Q: How can a small protein grip a surface that mixes exposed aromatic rings with charged side chains? That is the problem posed by this single-stranded DNA-binding protein from Bacteroidota.

Target: MANGSVNKVILIGNLGADPEVKHFENGGSLARFPLATSESYTNRNGEQVTQTEWHNVVVRGGLVDVVSKYIKKGEKVYVEGRIRTRSWQDPSSKEMRYTTEIMTDNFQMLGGRPASAPSEAQSGGYGNNTGAASSAPSTGPSFSPQAEDQEDDLPF

Starting binder: DYYEIIEKQAKKEGIDEIEELEQIRDDLYRFKYKGKWYNAMLFPYEEDDEYDIKFVIFPDEANQ

Predicted starting complex, target first:
Amino acid sequence: MANGSVNKVILIGNLGADPEVKHFENGGSLARFPLATSESYTNRNGEQVTQTEWHNVVVRGGLVDVVSKYIKKGEKVYVEGRIRTRSWQDPSSKEMRYTTEIMTDNFQMLGGRPASAPSEAQSGGYGNNTGAASSAPSTGPSFSPQAEDQEDDLPF
Amino acid sequence: DYYEIIEKQAKKEGIDEIEELEQIRDDLYRFKYKGKWYNAMLFPYEEDDEYDIKFVIFPDEANQ
Repeated sequence: MANGSVNKVILIGNLGADPEVKHFENGGSLARFPLATSESYTNRNGEQVTQTEWHNVVVRGGLVDVVSKYIKKGEKVYVEGRIRTRSWQDPSSKEMRYTTEIMTDNFQMLGGRPASAPSEAQSGGYGNNTGAASSAPSTGPSFSPQAEDQEDDLPF
Repeated sequence: DYYEIIEKQAKKEGIDEIEELEQIRDDLYRFKYKGKWYNAMLFPYEEDDEYDIKFVIFPDEANQ
């Protein structure tokens, strides 16, 4: 990478709620959903402690339709993106408030396997294809013939 | 902070007597309803120099 910095976030987690879609008057749209990631460790008393982080995931552009149509509460997804911290002023208290958002570059459904796979059928060994937002990354091209060792595309 | 807005939005979704409402971070609150924990996450968006304050309320199934 020659641009002098890296801003990359990779998450695997479960949706806390269905995505919410917002259409703006200027014609843009976005989708948002809360995504849980969890980490467990053993504390000094020998007790298991689970810590969950809720991420504010944002999707723009061509992925909005796919996300709103195919991703539901509780499903497990893979998200690639970058972080952005937004600020706004609280209208009543006038204090500055901050939210750290995950601006999605790519995502992939990991646990959305309808039993007999009736909607997308057998097109992927793990559910639906990536969305139509074909932005370049070769993520998830299981439709390539298996003549290639593409295990890094479909890590399972 | 946004306690009253969260209570109003919860009531519209049939969650009418919340308890233990607390702020976890600037854009995340949690509360208890009928023995279960819920999150309220602020989804801020702006249009025409205004912010719309809207919360998404969902069960905290990861911490039940």

A: In principle, it must cover the rings while leaving polar groups with partners or access to water. Every structure and binding outcome here is computed rather than measured. Each mutant is made from, and compared with, the best binder so far, called the template.

Q: What about glutamate 47 to lysine with asparagine 63 to tyrosine?

A: Binder Glu47 lies against target Phe24 and hydrogen-bonds to the backbone of the like-charged Glu25; binder Asn63 bonds to target Thr52. Predicted affinity is about the same. Neither replacement finds a steady partner, suggesting that these contacts are dispensable.

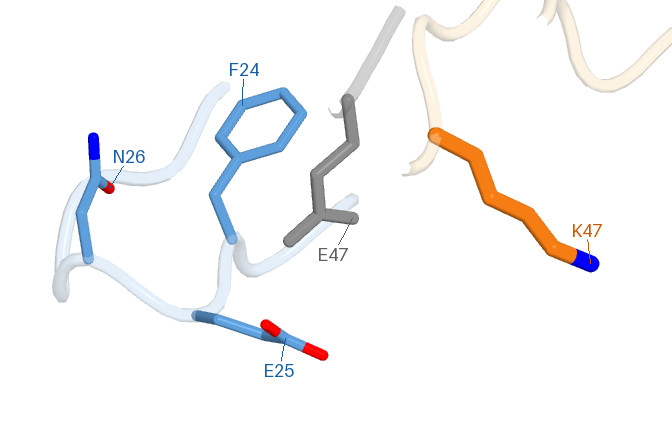
Glutamate 47 to lysine, with the old side chain gray, the new one orange, and target Phe24, Glu25 and Asn26 blue. Dashes in these pictures mark polar contacts in a single prediction; a bond that most other predictions lack is treated as absent in the text.

Q: And isoleucine 53 to valine with phenylalanine 58 to glutamine?

A: In the binder's fourth strand, Ile53 grazes target Trp88, while Phe58 covers target Gly16, Ala17, Pro34 and Trp54. The pair is expected to reduce affinity. Val53 makes no lasting contact, and Gln58 reaches only Gly16 and Trp54. Losing the ring may matter, though neither mutation is isolated.

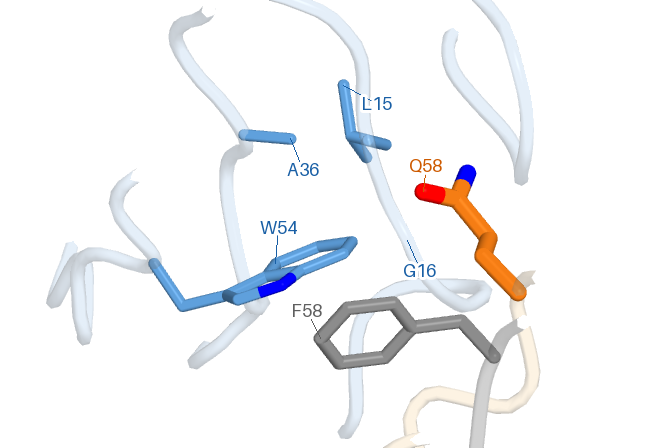
Phenylalanine 58 to glutamine, with target Leu15, Gly16, Ala36 and Trp54.

Q: What of tyrosine 45 to glutamine with phenylalanine 58 to valine?

A: Tyr45, in the binder's third strand, rests on target Lys22 and Phe24; Phe58 covers the Trp54 patch. By the model, this mutant is less likely to bind. Gln45 only brushes target Glu20 and Arg86, and Val58 retains just Trp54, so reduced coverage at either site could be responsible.

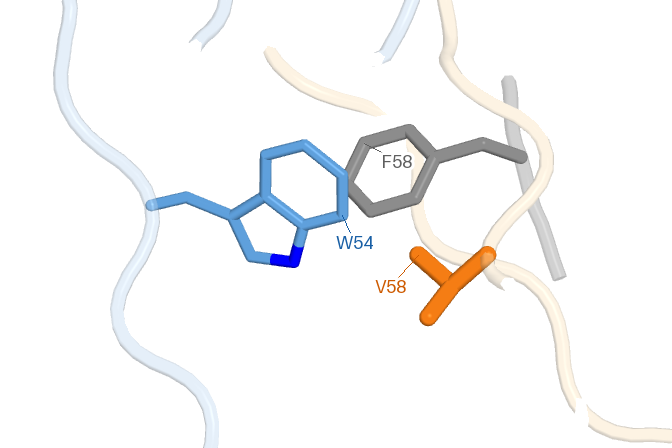
Phenylalanine 58 to valine, with target Trp54.

Q: How does asparagine 63 to glycine fare?

A: This binder loop residue hydrogen-bonds to target Thr52. The complex is predicted to be about as stable as before. Gly63 merely skims target Asn14, again suggesting that the bond adds little.

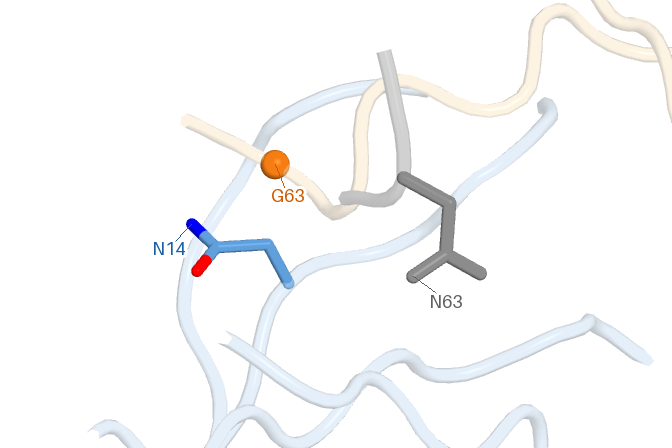
Asparagine 63 to glycine, with target Asn14.

Q: And aspartate 60 to serine with asparagine 63 to serine?

A: They hydrogen-bond to target Trp54 and Thr52, respectively. Expected affinity hardly moves. Both bonds disappear, with Ser60 just grazing Trp54, so this loop seems peripheral.

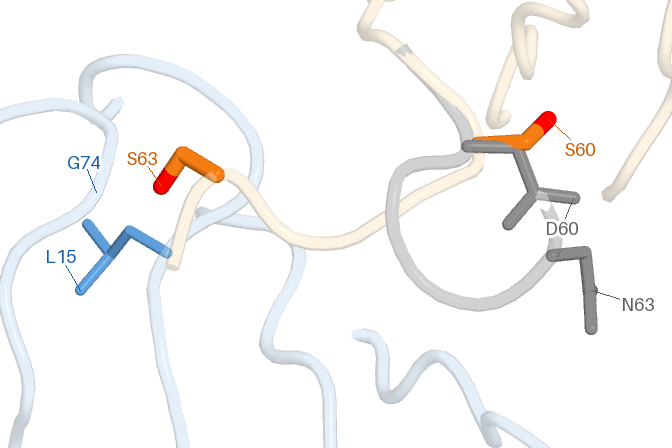
Aspartate 60 and asparagine 63 to serine, with target Leu15 and Gly74.

Q: What happens with aspartate 27 to leucine?

A: Asp27, in a binder loop, sits against target Thr99 and hydrogen-bonds to it. The mutation is predicted to destabilize the complex. Leucine still touches Thr99, but its side chain cannot hydrogen-bond, and binder Asp26 loses its bond to the target's Tyr98 backbone. Polar pairing probably helps seat this loop.

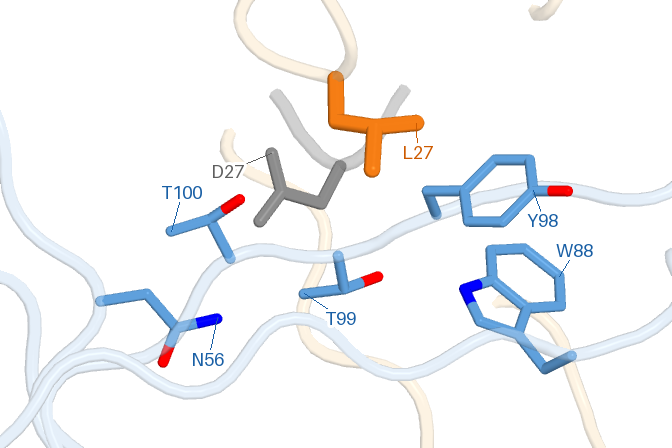
Aspartate 27 to leucine, with target Asn56, Trp88, Tyr98, Thr99 and Thr100.

Q: What about tyrosine 45 to arginine with isoleucine 53 to leucine?

A: Tyr45 meets target Lys22 and Phe24, and Ile53 lightly touches target Trp88. The model finds binding about equally likely. Arg45 bonds through its backbone to target Arg86, while Leu53 has no steady partner. Binder Glu46 settles against target Phe24 and Leu30, perhaps compensating for the missing ring.

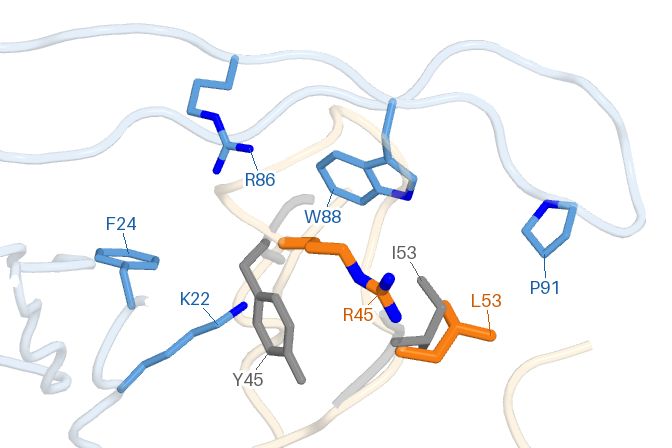
Tyrosine 45 to arginine and isoleucine 53 to leucine, with target Lys22, Phe24, Arg86 and Trp88.

Q: And aspartate 26 to isoleucine?

A: Binder Asp26 forms a salt bridge with target Arg97 and a hydrogen bond to the Tyr98 backbone. This change is expected to reduce affinity. Isoleucine lies against both residues without either polar link, and binder Asp27 loses target Thr99. Nonpolar contact apparently cannot replace this loop's hydrogen bonds.

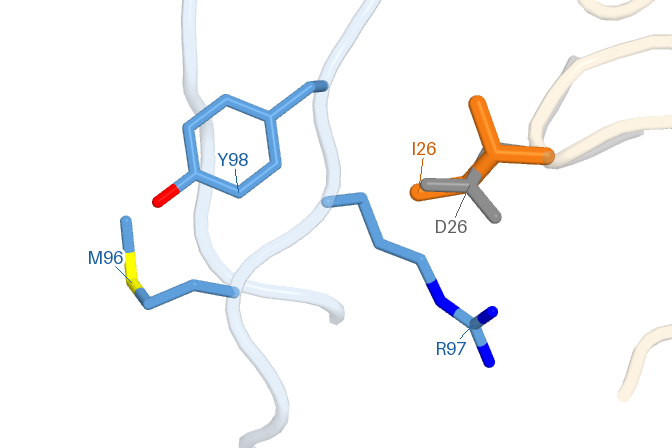
Aspartate 26 to isoleucine, with target Met96, Arg97 and Tyr98.

Q: What of phenylalanine 58 to tyrosine?

A: Phe58 spans target Gly16, Ala17, Pro34 and Trp54. The mutation is predicted to stabilize the complex, and this mutant becomes the template. Tyrosine covers the same patch, while binder Asp26 gains contact with target Tyr98 and binder Tyr29 bonds to target Arg97. Keeping the ring probably preserves the fit, but the local contacts do not explain the hydroxyl's benefit.

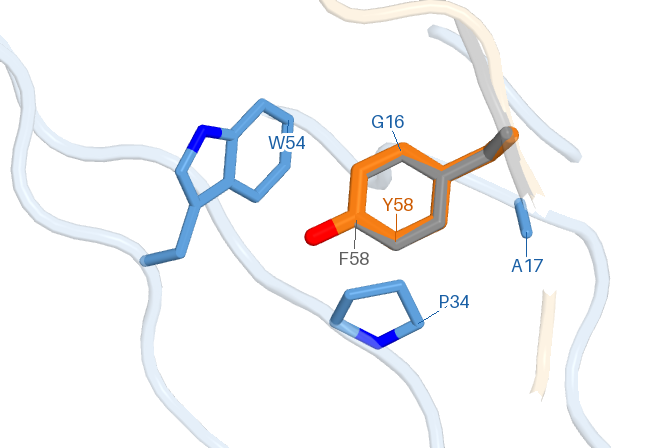
Phenylalanine 58 to tyrosine, with target Gly16, Ala17, Pro34 and Trp54.

Q: How about aspartate 1 to serine?

A: In this template, Asp1 only brushes target Ser92. Predicted stability is essentially unchanged. Serine skims target Arg97 instead, consistent with a loosely engaged chain end.

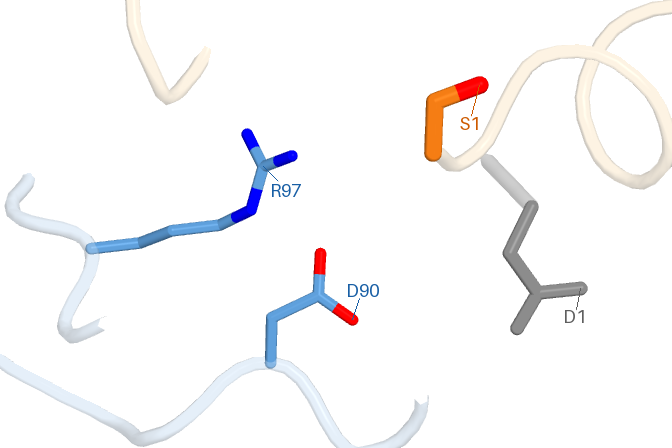
Aspartate 1 to serine, with target Asp90 and Arg97.

Q: And aspartate 1 to threonine with leucine 42 to threonine?

A: Asp1 grazes target Ser92; Leu42, in the third strand, leans on target Trp88 and bonds through its backbone to target Asn56. Binding becomes less likely, by the model. Thr1 has no lasting contact, and Thr42 keeps Trp88 but loses the backbone bond. Since position 1 tolerates serine, position 42 is the likelier cause, though it is not tested alone.

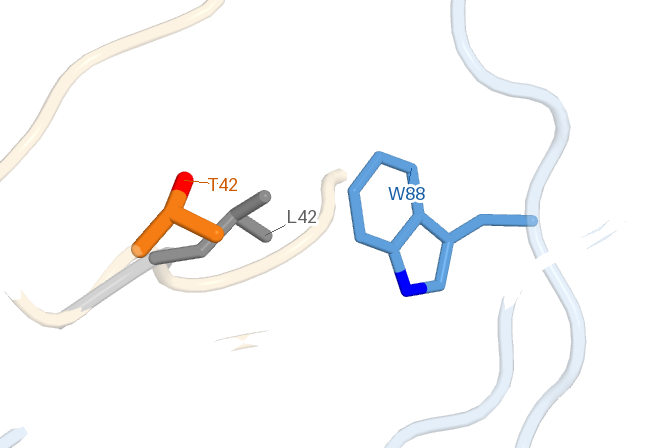
Leucine 42 to threonine, with target Trp88.

Q: What about methionine 41 to threonine with phenylalanine 43 to aspartate?

A: On that same strand, Met41 nestles against target Pro34, Trp54, His55 and Asn56, and Phe43 against target Glu20, Arg32, Phe33 and Asn56. Together the mutations are predicted to destabilize the complex. Both replacements scarcely reach the target, and binder Leu42 and Pro44 lose their original backbone bonds. Short polar side chains probably leave this surface uncovered.

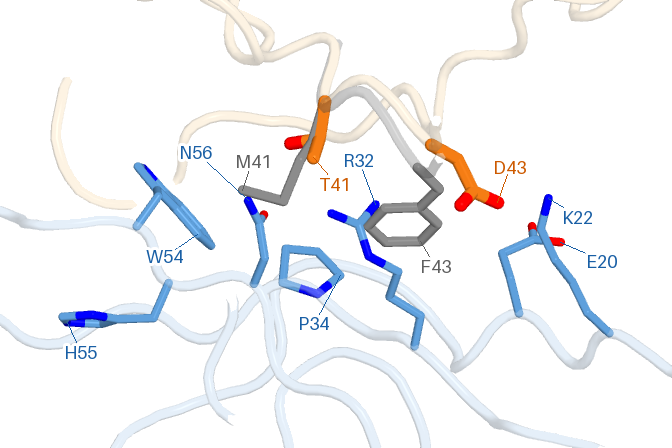
Methionine 41 to threonine and phenylalanine 43 to aspartate, with target Glu20, Arg32, Pro34, Trp54 and Asn56.

Q: What of aspartate 1 to glutamine with isoleucine 53 to tryptophan?

A: Asp1 skims target Ser92, and Ile53 has no steady partner in this template. Affinity is expected to stay similar. Gln1 brushes target Asp90 and Ser92, while Trp53 stays unengaged, so its larger ring seems to go unused.

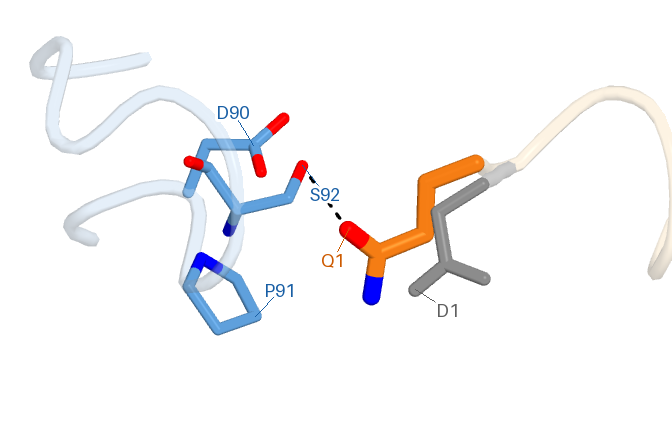
Aspartate 1 to glutamine, with target Asp90, Pro91 and Ser92.

Q: And proline 44 to leucine with tyrosine 45 to tryptophan?

A: Pro44 touches target Arg32 and Thr99, with a backbone bond to Arg32; Tyr45 now lies against target Lys22, Leu30 and Arg32. The pair is expected to enhance affinity, and both join the template. Leu44 bonds through its backbone to target Arg32 and Arg86 and contacts Arg86, Trp88 and Thr99. Trp45 adds target Phe24 to tyrosine's partners. Broader nonpolar coverage may explain the gain, but the credit cannot be divided.

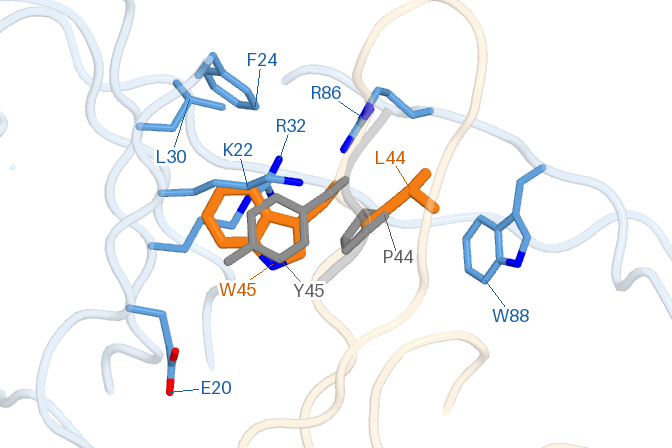
Proline 44 to leucine and tyrosine 45 to tryptophan, with target Lys22, Phe24, Leu30, Arg32, Arg86 and Trp88.

Q: How about tyrosine 2 to tryptophan with tyrosine 58 to tryptophan?

A: Tyr2, near the binder's start, hydrogen-bonds to target Trp88 and touches Arg97; Tyr58 covers the target's Trp54 patch. The model makes this mutant less likely to bind. Trp2 spreads over target Trp88, Asp90, Pro91 and Arg97 without the hydrogen bond, Trp58 keeps the same partners, and binder Trp45 loses target Phe24. The lost interactions or the extra bulk could be responsible.

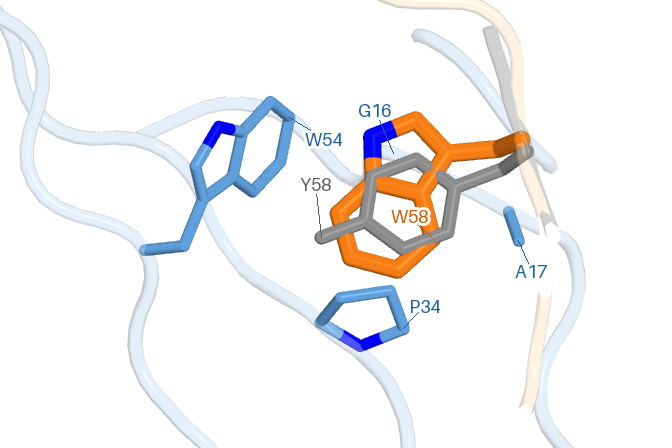
Tyrosine 58 to tryptophan, with target Gly16, Ala17, Pro34 and Trp54.

Q: What does tyrosine 51 to arginine do?

A: Tyr51, in the fourth strand, rests on target Trp88 and bonds to the Gln89 backbone. Predicted stability holds about level. Arginine bonds to the target's Ser87 backbone, and binder Asp52 gains a salt bridge with target Lys22, possibly offsetting the lost ring contact.

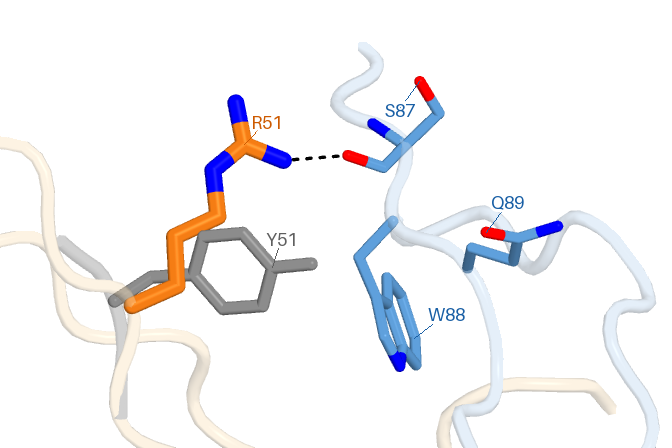
Tyrosine 51 to arginine, with target Ser87, Trp88 and Gln89.

Q: And glutamate 22 to lysine?

A: Glu22, in the binder's first strand, has no lasting target contact. No real change in affinity is expected. The lysine finds no partner either, so this charge probably lies too far away to matter.

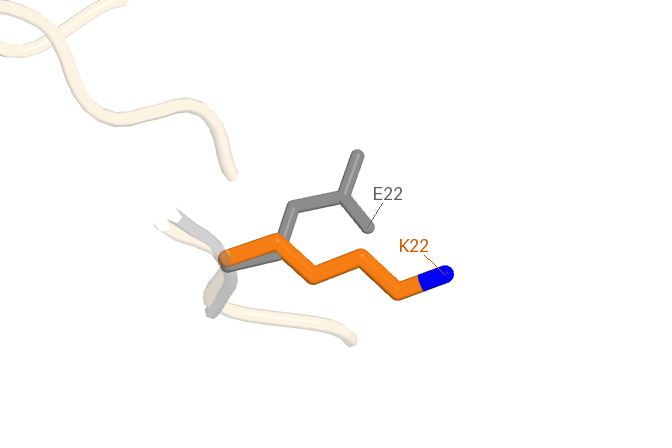
Glutamate 22 to lysine, with no target residue close enough to draw.

Q: Which design comes out best overall?

A: The one carrying phenylalanine 58 to tyrosine, proline 44 to leucine and tyrosine 45 to tryptophan. By the model, it is far more likely to bind than the starting design, and its interface is confidently predicted.

Final binder: DYYEIIEKQAKKEGIDEIEELEQIRDDLYRFKYKGKWYNAMLFLWEEDDEYDIKFVIYPDEANQ

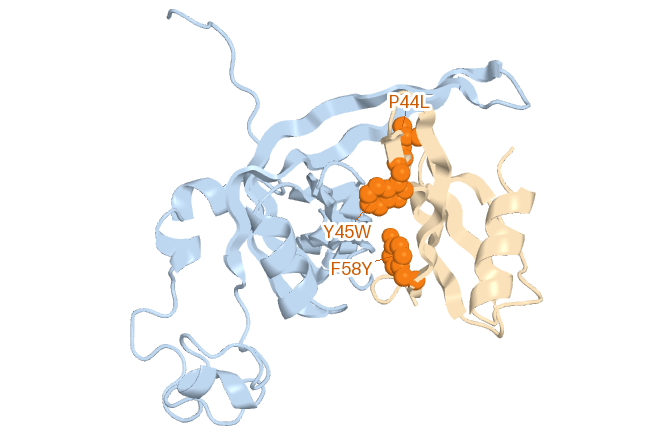
The final complex, with the target pale blue, the binder pale orange, and side chains that differ from the start as orange spheres.

Q: So what does this target want from a binder?

A: The predictions favor a hydrophobic strand, binder Met41, Leu42, Phe43, Leu44 and Trp45, that covers the target's Trp54, Trp88 and Phe24 and offers backbone hydrogen bonds to its Asn56, Arg32 and Arg86. At binder position 58 they favor a single aromatic ring, preferably tyrosine, and at 26 and 27, aspartates that bond to target Tyr98 and Thr99.

They disfavor branched hydrophobic replacements for those aspartates. On the less certain evidence of paired mutations, they also disfavor short polar residues at 41 to 43, loss of the ring at 58, and tryptophans at both 2 and 58. Binder positions 1, 22, 47, 51, 53, 60 and 63 appear more forgiving, with no predicted gain from the changes tried.